# Tuning a nanobody against Sphingomonas NlpE

The nanobody covers a surface of the Sphingomonas copper resistance protein NlpE where strands, loops and a helical stretch present hydrophobic side chains among polar and charged groups.

Target sequence: MIRPGLMLAALLMAPAPAMAEPQGLPGHYYLSGMTEVGSELLLRGDGRYRWMLAYGALDLAVEGSWTRSGDMLTLVADPGTLAEDGMESIFARMVLRIEHDGALVPTENLRGAYRKAP

Starting nanobody: QVQLQESGGGLVQPGGSLRLSCIASGRLSSVLLLGWFRQVPGKERTFVSGILNKDDDTYYVNSVKGRFTISRDRAKNTVYLQMNSLKPEDTAVYYCAALDLQQDAAYWGQGTQVTVSS

The two are predicted to dock like this:
């Protein structure tokens, strides 16, 4: 009753390369390289994010889902959660470049880089 | 460097109208948003309305939607706030602002008083 080929096929489908996850994207990031702008980005392992920006009298918060494609991280606000003409909608979609050192660099609107807290 | 000069504030009865103007000068090429904030005595300055520099998309805080209209004359480097159906709670000092998140800078005018009382 032993089917070595069937067991080997199951074993070939089982191995997960999850050992690379200790350096994964999930984490709490702070914007560095700017002095008048404070911003934080929380990436959760379940694919959710929260983002905030504090800039003088402007306080914004957005939450939604993130995805990764190669060295690009995309943040998209939950559908229908932001007023179309509210200030938060400017940041309804954000694209960040993932640098080799793990920093997340906005591709537009902001300067600096998001880095995990020490 | 950006310089901003407001005009058009004053005293008006409830239900009345005012039009604020803001002349912007200097280098605007990296400015994200031109707009208006207001401050009630004893409270922090809060967002009212803004125009995105790249495409003239407009943004409003919920409490002014349908009553206030922001507009811009690019040839005159002037931003306008048409304020209709004014209420006593609109009483504040109104500040013109230019927000340049890429340069980590915010520029403010001196403010203009708007008073709505019977």
């Amino acid at each position: 009753m032993i089917r070595p080929g069937l067991m080997l096929a199951a074993l070939l489908m089982a191995p997960a390369p999850a050992m690379a996850e200790p350096q994964g994207l999930p984490g709490h990031y702070y914007l560095s390289g700017m002095t008048e702008v404070g911003s934080e980005l929380l990436l959760r392992g379940d694919g959710r994010y929260r983002w905030m920006l504090a800039y003088g009298a402007l306080d914004l918060a957005v939450e939604g889902s993130w995805t990764r494609s190669g060295d690009m991280l995309t943040l998209v606000a939950d559908p229908g959660t932001l007023a179309e003409d509210g200030m938060e909608s400017i940041f309804a979609r954000m694209v960040l470049r993932i640098e080799h050192d793990g920093a997340l660099v906005p591709t537009e609107n902001l300067r600096g880089a998001y880095r995990k807290a020490p | 460097q950006v310089q901003l000069q407001e005009s058009g504030g004053g005293l008006v009865q409830p239900g009345g109208s005012l039009r604020l103007s803001c002349i912007a000068s200097g280098r605007l090429s990296s400015v994200l948003l031109l707009g208006w904030f207001r401050q009630v005595p004893g409270k922090e300055r809060t967002f009212v309305s803004g125009i995105l520099n790249k495409d003239d998309d407009t943004y409003y805080v919920n409490s002014v939607k349908g009553r206030f209209t922001i507009s811009r004359d690019r040839a005159k480097n002037t931003v306008y706030l048409q304020m209709n159906s004014l209420k006593p709670e609109d009483t504040a000092v109104y500040y013109c602002a230019a927000l340049d998140l890429q340069q980590d800078a915010a520029y403010w005018g001196q403010g203009t008083q708007v008073t709505v009382s019977s």

All structures and effects on binding are computed by a predictive model, not measured. Numbering is sequential along each chain. Substitutions are always in the nanobody, and each mutant is compared with the parent, the best design so far.

## 1. D104->N

In CDR3, D104 lies against the target's M34–E36 loop and hydrogen-bonds to T35 and the T35–V37 backbone. What does a neutral amide do here?

Prediction: The mutant ranks lower and is dropped. It has no reliable modelled pose, so contacts cannot explain why.

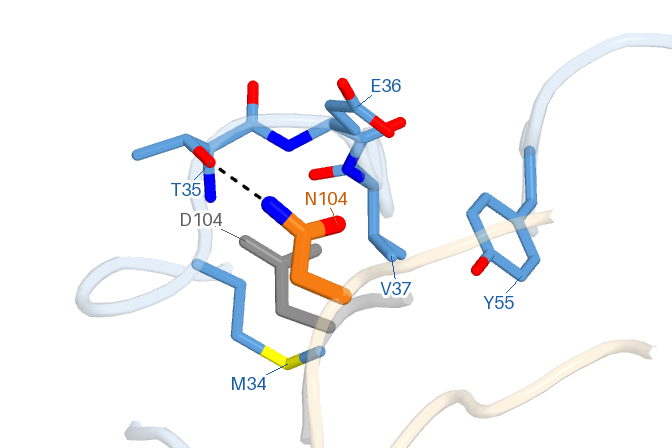
D104->N beside target M34–V37 and Y55, with the old side chain gray, the new orange and target residues blue. Only one of the repeated predictions is pictured each time, with dashes for its possible hydrogen bonds; only those that persist from model to model count as bonds in the text.

## 2. L52->N and Q102->M

L52 in CDR2 touches target I90, while Q102 in CDR3 makes a backbone hydrogen bond to target R111. What if the first becomes polar and the second nonpolar?

Prediction: Predicted affinity increases, and this mutant becomes the parent. N52 makes no lasting contact, M102 rests against target N109 and L110, and binder L32 reaches target I90. Burying methionine may help, but neither substitution is tested alone.

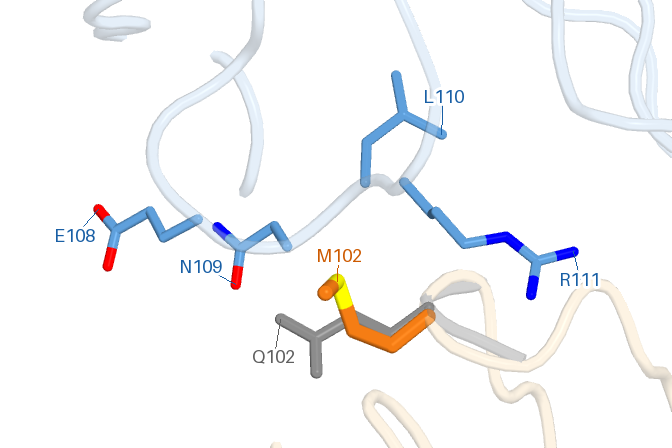
Q102->M beside target E108–R111.

## 3. L101->V

L101 in CDR3 contacts target Y55 and L110, and its backbone pairs with that of target R111. Does a shorter side chain matter?

Prediction: The rank is about the same, and the parent stays. V101 keeps both packing partners. The backbone pairing goes, perhaps offset by new hydrogen bonds from binder D100 and M102.

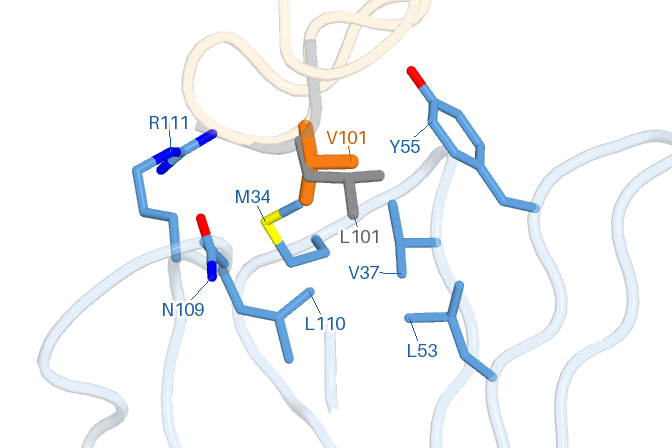
L101->V near target Y55, L110 and R111.

## 4. L99->I

L99 in CDR3 leans on target Y55. How does its isomer fare?

Prediction: It is superior by the score and is carried forward. I99 still meets Y55, and binder L32 gains target F91. Branching nearer the backbone may adjust how the loops sit.

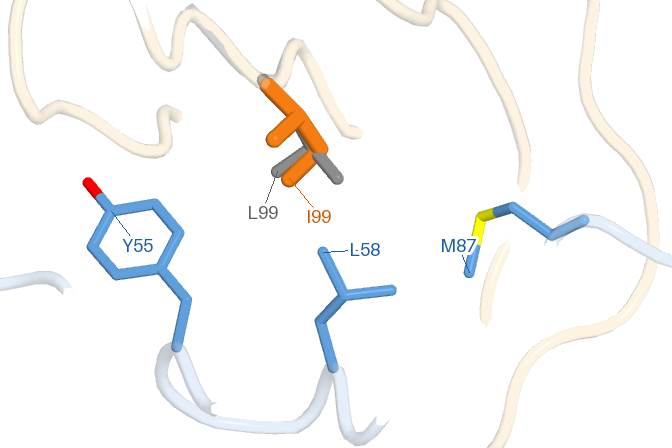
L99->I near target Y55, L58 and M87.

## 5. L101->E and M102->E

Together, L101 and M102 cover target Y55 and N109–R111. What follows when both become acidic?

Prediction: Predicted affinity decreases sharply, so the parent stands. No dependable pose emerges. Burying neighboring negative charges against a largely nonpolar patch is probably costly.

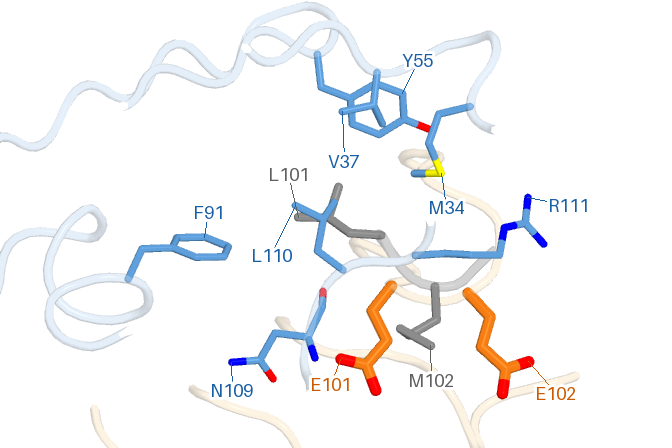
L101->E and M102->E laid onto the parent's pose, near target Y55 and N109–R111.

## 6. L101->Q

L101 sits against target Y55 and L110. Can an uncharged polar residue take its place?

Prediction: The mutant ranks far lower and is discarded. Its pose is uncertain, but the result suggests that this site needs a hydrocarbon side chain, since polarity hurts even without charge.

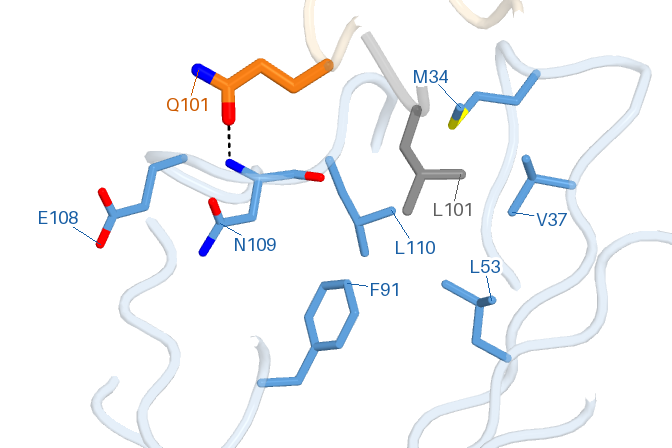
L101->Q near target M34, V37, L53 and L110.

## 7. L33->Y and I99->L

L33 in CDR1 touches target M87, and I99 touches target Y55. What comes of an aromatic ring at 33 with leucine restored at 99?

Prediction: The pair is far inferior by the score and is dropped. Both contacts persist, though binder K65 loses its hydrogen bond to the target's E84 backbone. Undoing mutant 4 plausibly costs something, and tyrosine's bulk may add strain.

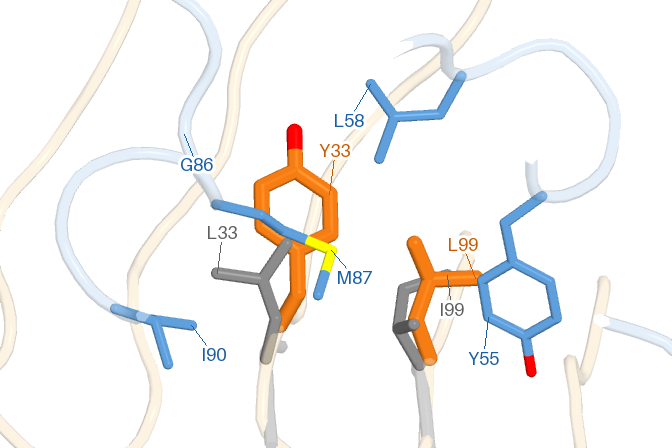
L33->Y and I99->L near target Y55, L58, M87 and I90.

## 8. M102->K and D104->N

M102 lies along target N109–R111, while D104 hydrogen-bonds to target T35–V37 and Y55. How does a more positive CDR3 compare?

Prediction: Predicted affinity decreases, and the parent remains. K102 touches only target N109, N104 keeps only target M34 and T35, and binder L101 loses its backbone pairing. Thinner contact at either site could be responsible.

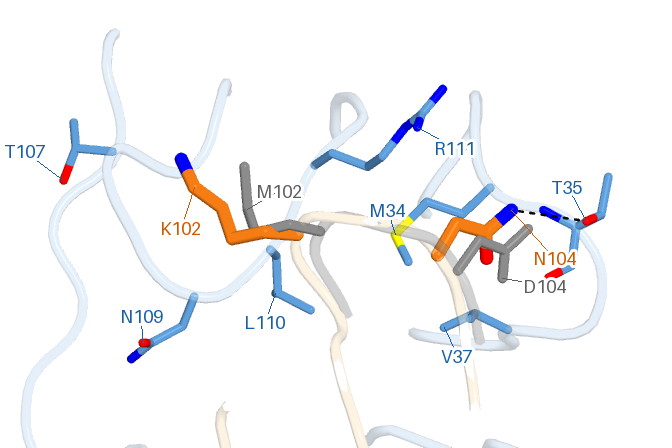
M102->K and D104->N near target M34, T35 and N109–R111.

## 9. D104->N and A106->I

D104 holds the target's T35–V37 backbone, and A106 in CDR3 touches target Y55. What happens when the amide comes with a larger hydrophobic neighbor?

Prediction: This mutant ranks higher and becomes the parent. I106 spans target Y55 and L58, N104 hydrogen-bonds to target T35 and Y55, and framework W108 reaches target A57. Because D104->N alone ranks lower in an earlier parent, isoleucine's added packing is the likelier source, though the two may cooperate.

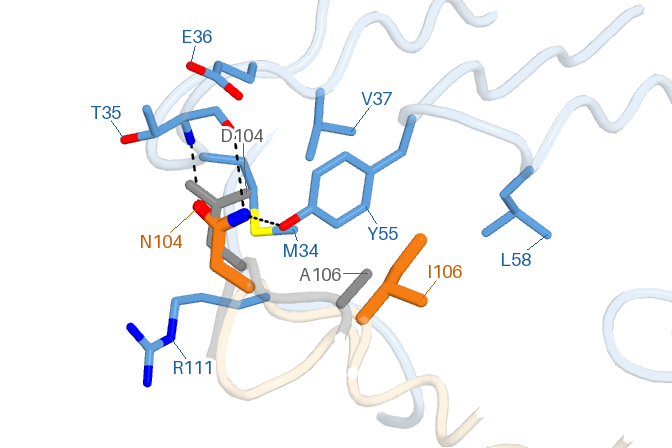
D104->N and A106->I near target M34–V37, Y55 and L58.

## 10. M102->K and N104->G

M102 covers target N109–R111, and N104 engages target M34, T35 and Y55. How do lysine and glycine serve?

Prediction: They are inferior by the score and are not kept. K102 loses the packing against L110 and R111, and G104 retains only a backbone hydrogen bond to Y55. Both losses may contribute, as may glycine's flexibility.

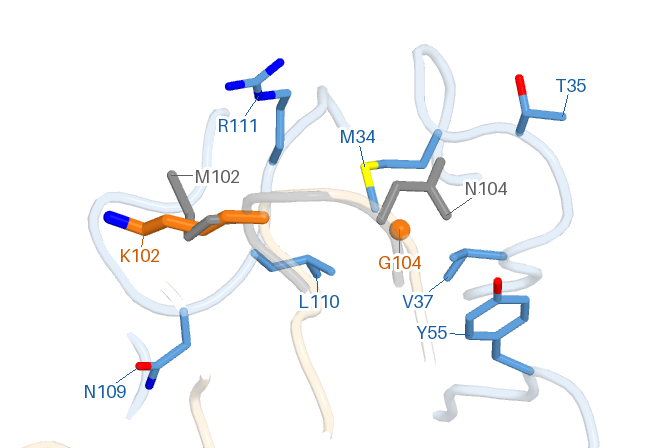
M102->K and N104->G near target T35, Y55 and N109–R111.

## 11. A105->F and I106->A

A105 only grazes target Y55, whereas I106 contacts both Y55 and L58. What if the bulk moves from 106 to 105?

Prediction: Predicted affinity decreases greatly, leaving the parent in place. F105 still hardly meets Y55, and target L58 loses contact with binder positions 99 and 106. The ring apparently cannot replace that packing.

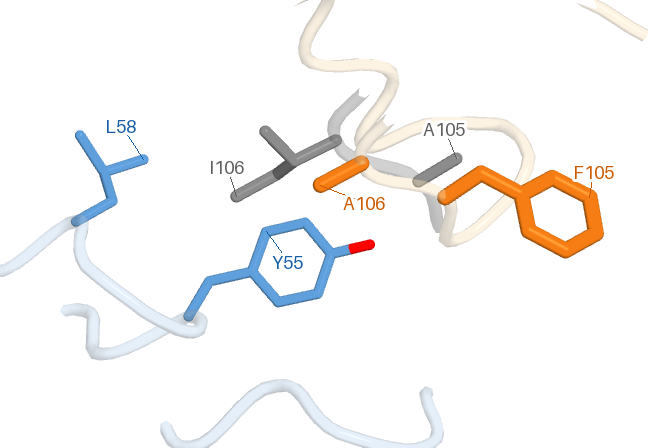
A105->F and I106->A beside target Y55 and L58.

## 12. I99->V and A105->V

I99 now rests on target L58, and A105 skims target Y55. What does valine at both positions do?

Prediction: Predicted affinity is essentially unchanged, so the parent is retained. V99 scarcely reaches L58, while V105 makes a backbone hydrogen bond to Y55. The loss and gain may cancel.

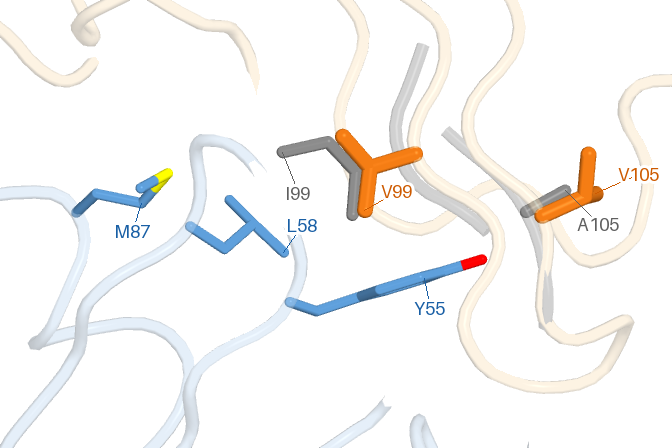
I99->V and A105->V near target Y55, L58 and M87.

## 13. L33->I and I106->F

L33 contacts target M87 and I90, and I106 contacts target Y55 and L58. How do other hydrophobic shapes compare?

Prediction: The mutant ranks lower and is set aside. I33 keeps both partners, but F106 misses L58, and binder N104 loses a hydrogen bond to Y55. A flat ring may fit less well, although position 33 could share the cost.

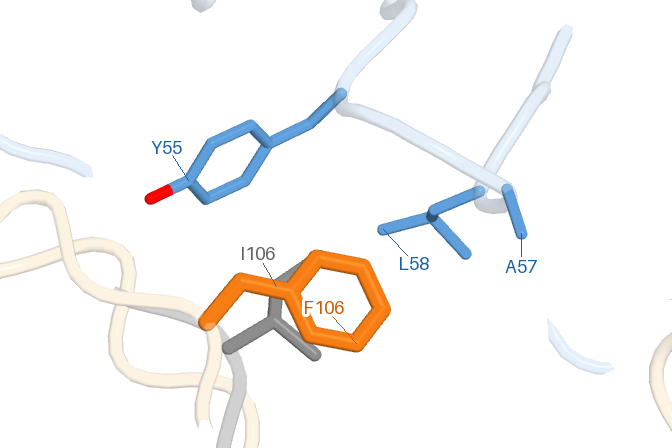
I106->F beside target Y55, A57 and L58.

## 14. L32->F and K54->R

L32 in CDR1 touches target I90, F91 and N109. K54 in CDR2 forms a salt bridge with target E108 and a hydrogen bond with N109. What is the effect of enlarging both?

Prediction: The result is inferior by the score, and the parent stays. The salt bridge and hydrophobic contacts survive, but both residues lose N109, which may explain the decline.

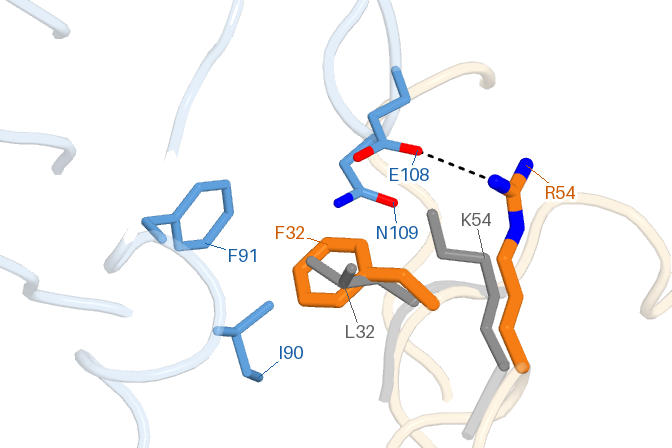
L32->F and K54->R near target I90, F91, E108 and N109.

## 15. Y59->Q

Y59 in CDR2 lies across target G86, M87, S89 and I90. Does its ring matter?

Prediction: The mutant ranks about level and does not replace the parent. Q59 touches only G86 and I90, suggesting that the ring's other contacts contribute little.

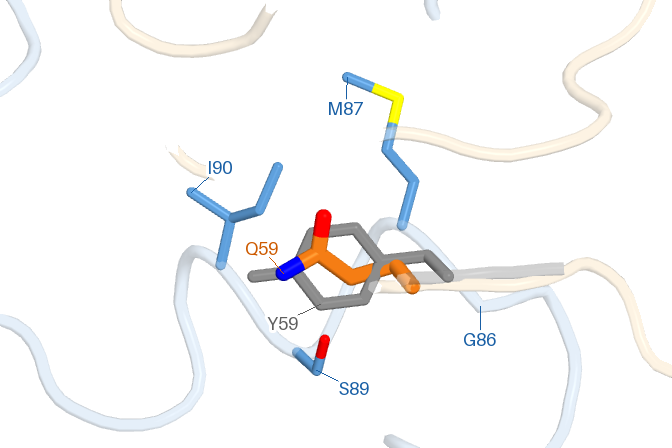
Y59->Q beside target G86, M87, S89 and I90.

## 16. L101->V

L101 now touches target L58 as well as Y55 and L110, and still pairs with the R111 backbone. How does valine fare in this parent?

Prediction: Predicted affinity decreases steeply, and leucine stays. V101 gains target M34 but loses L58 and the backbone pairing, while binder N104 loses its hydrogen bonds to Y55. The contrast with mutant 3 suggests that the remodelled CDR3 depends more on leucine's reach.

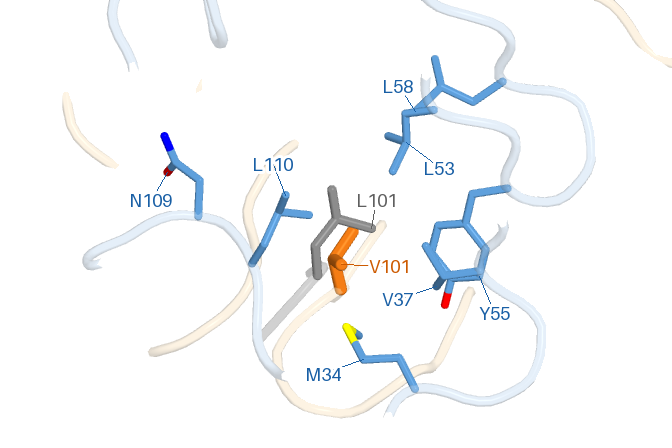
L101->V near target M34, Y55, L58 and L110.

## 17. L33->I and N52->L

L33 meets target M87 and I90, while N52 only brushes I90. What comes of isoleucine at 33 with leucine restored at 52?

Prediction: The mutant ranks far lower and is dropped. I33 keeps its partners and L52 settles against I90, yet binder L32 loses target F91, and binder K54 and N104 lose hydrogen bonds. Added packing here may displace contacts elsewhere.

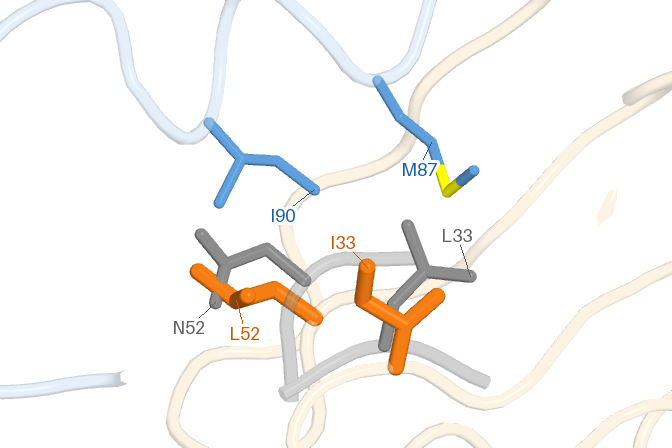
L33->I and N52->L beside target M87 and I90.

## The resulting design

Mutant 9 is the best overall, carrying L52->N, L99->I, Q102->M, D104->N and A106->I. It ranks far higher than the start, and its interface is predicted with confidence.

Final sequence: QVQLQESGGGLVQPGGSLRLSCIASGRLSSVLLLGWFRQVPGKERTFVSGINNKDDDTYYVNSVKGRFTISRDRAKNTVYLQMNSLKPEDTAVYYCAAIDLMQNAIYWGQGTQVTVSS

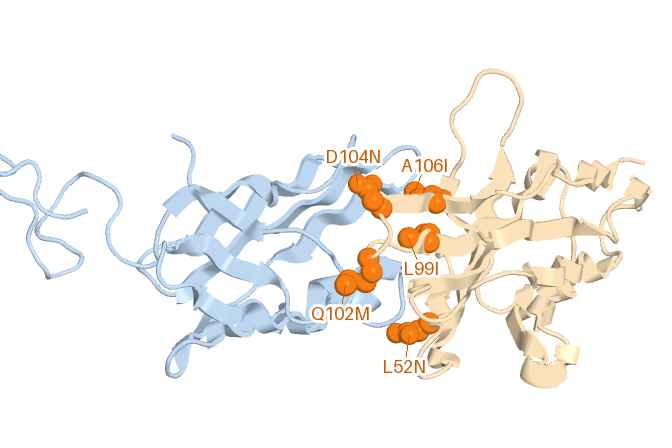
The final complex, with the target pale blue, the nanobody pale orange and side chains that differ from the start as orange spheres.

## What this target wants

The predictions favor a CDR3 with nonpolar, nonaromatic side chains: I99, L101 and I106 over the target's Y55 and L58 patch, and M102 along target N109–R111, supported by backbone hydrogen bonds. Position 104 appears to need a side chain that hydrogen-bonds to the target's T35 loop, with asparagine favored only alongside I106.

Outside CDR3, the favored arrangement has binder L32 and L33 on the target's helical stretch, K54 at target E108 and N109, and framework F37, F47 and W108 covering target A57 or M87. Binder position 59 tolerates glutamine, and 52 need not make firm contact.

The predictions argue against polar residues at binder position 101, and against shortening it in the final loop. From paired substitutions only, they also disfavor charge at 102, glycine at 104, isoleucine at 33, and aromatic rings at 32, 33, 105 or 106.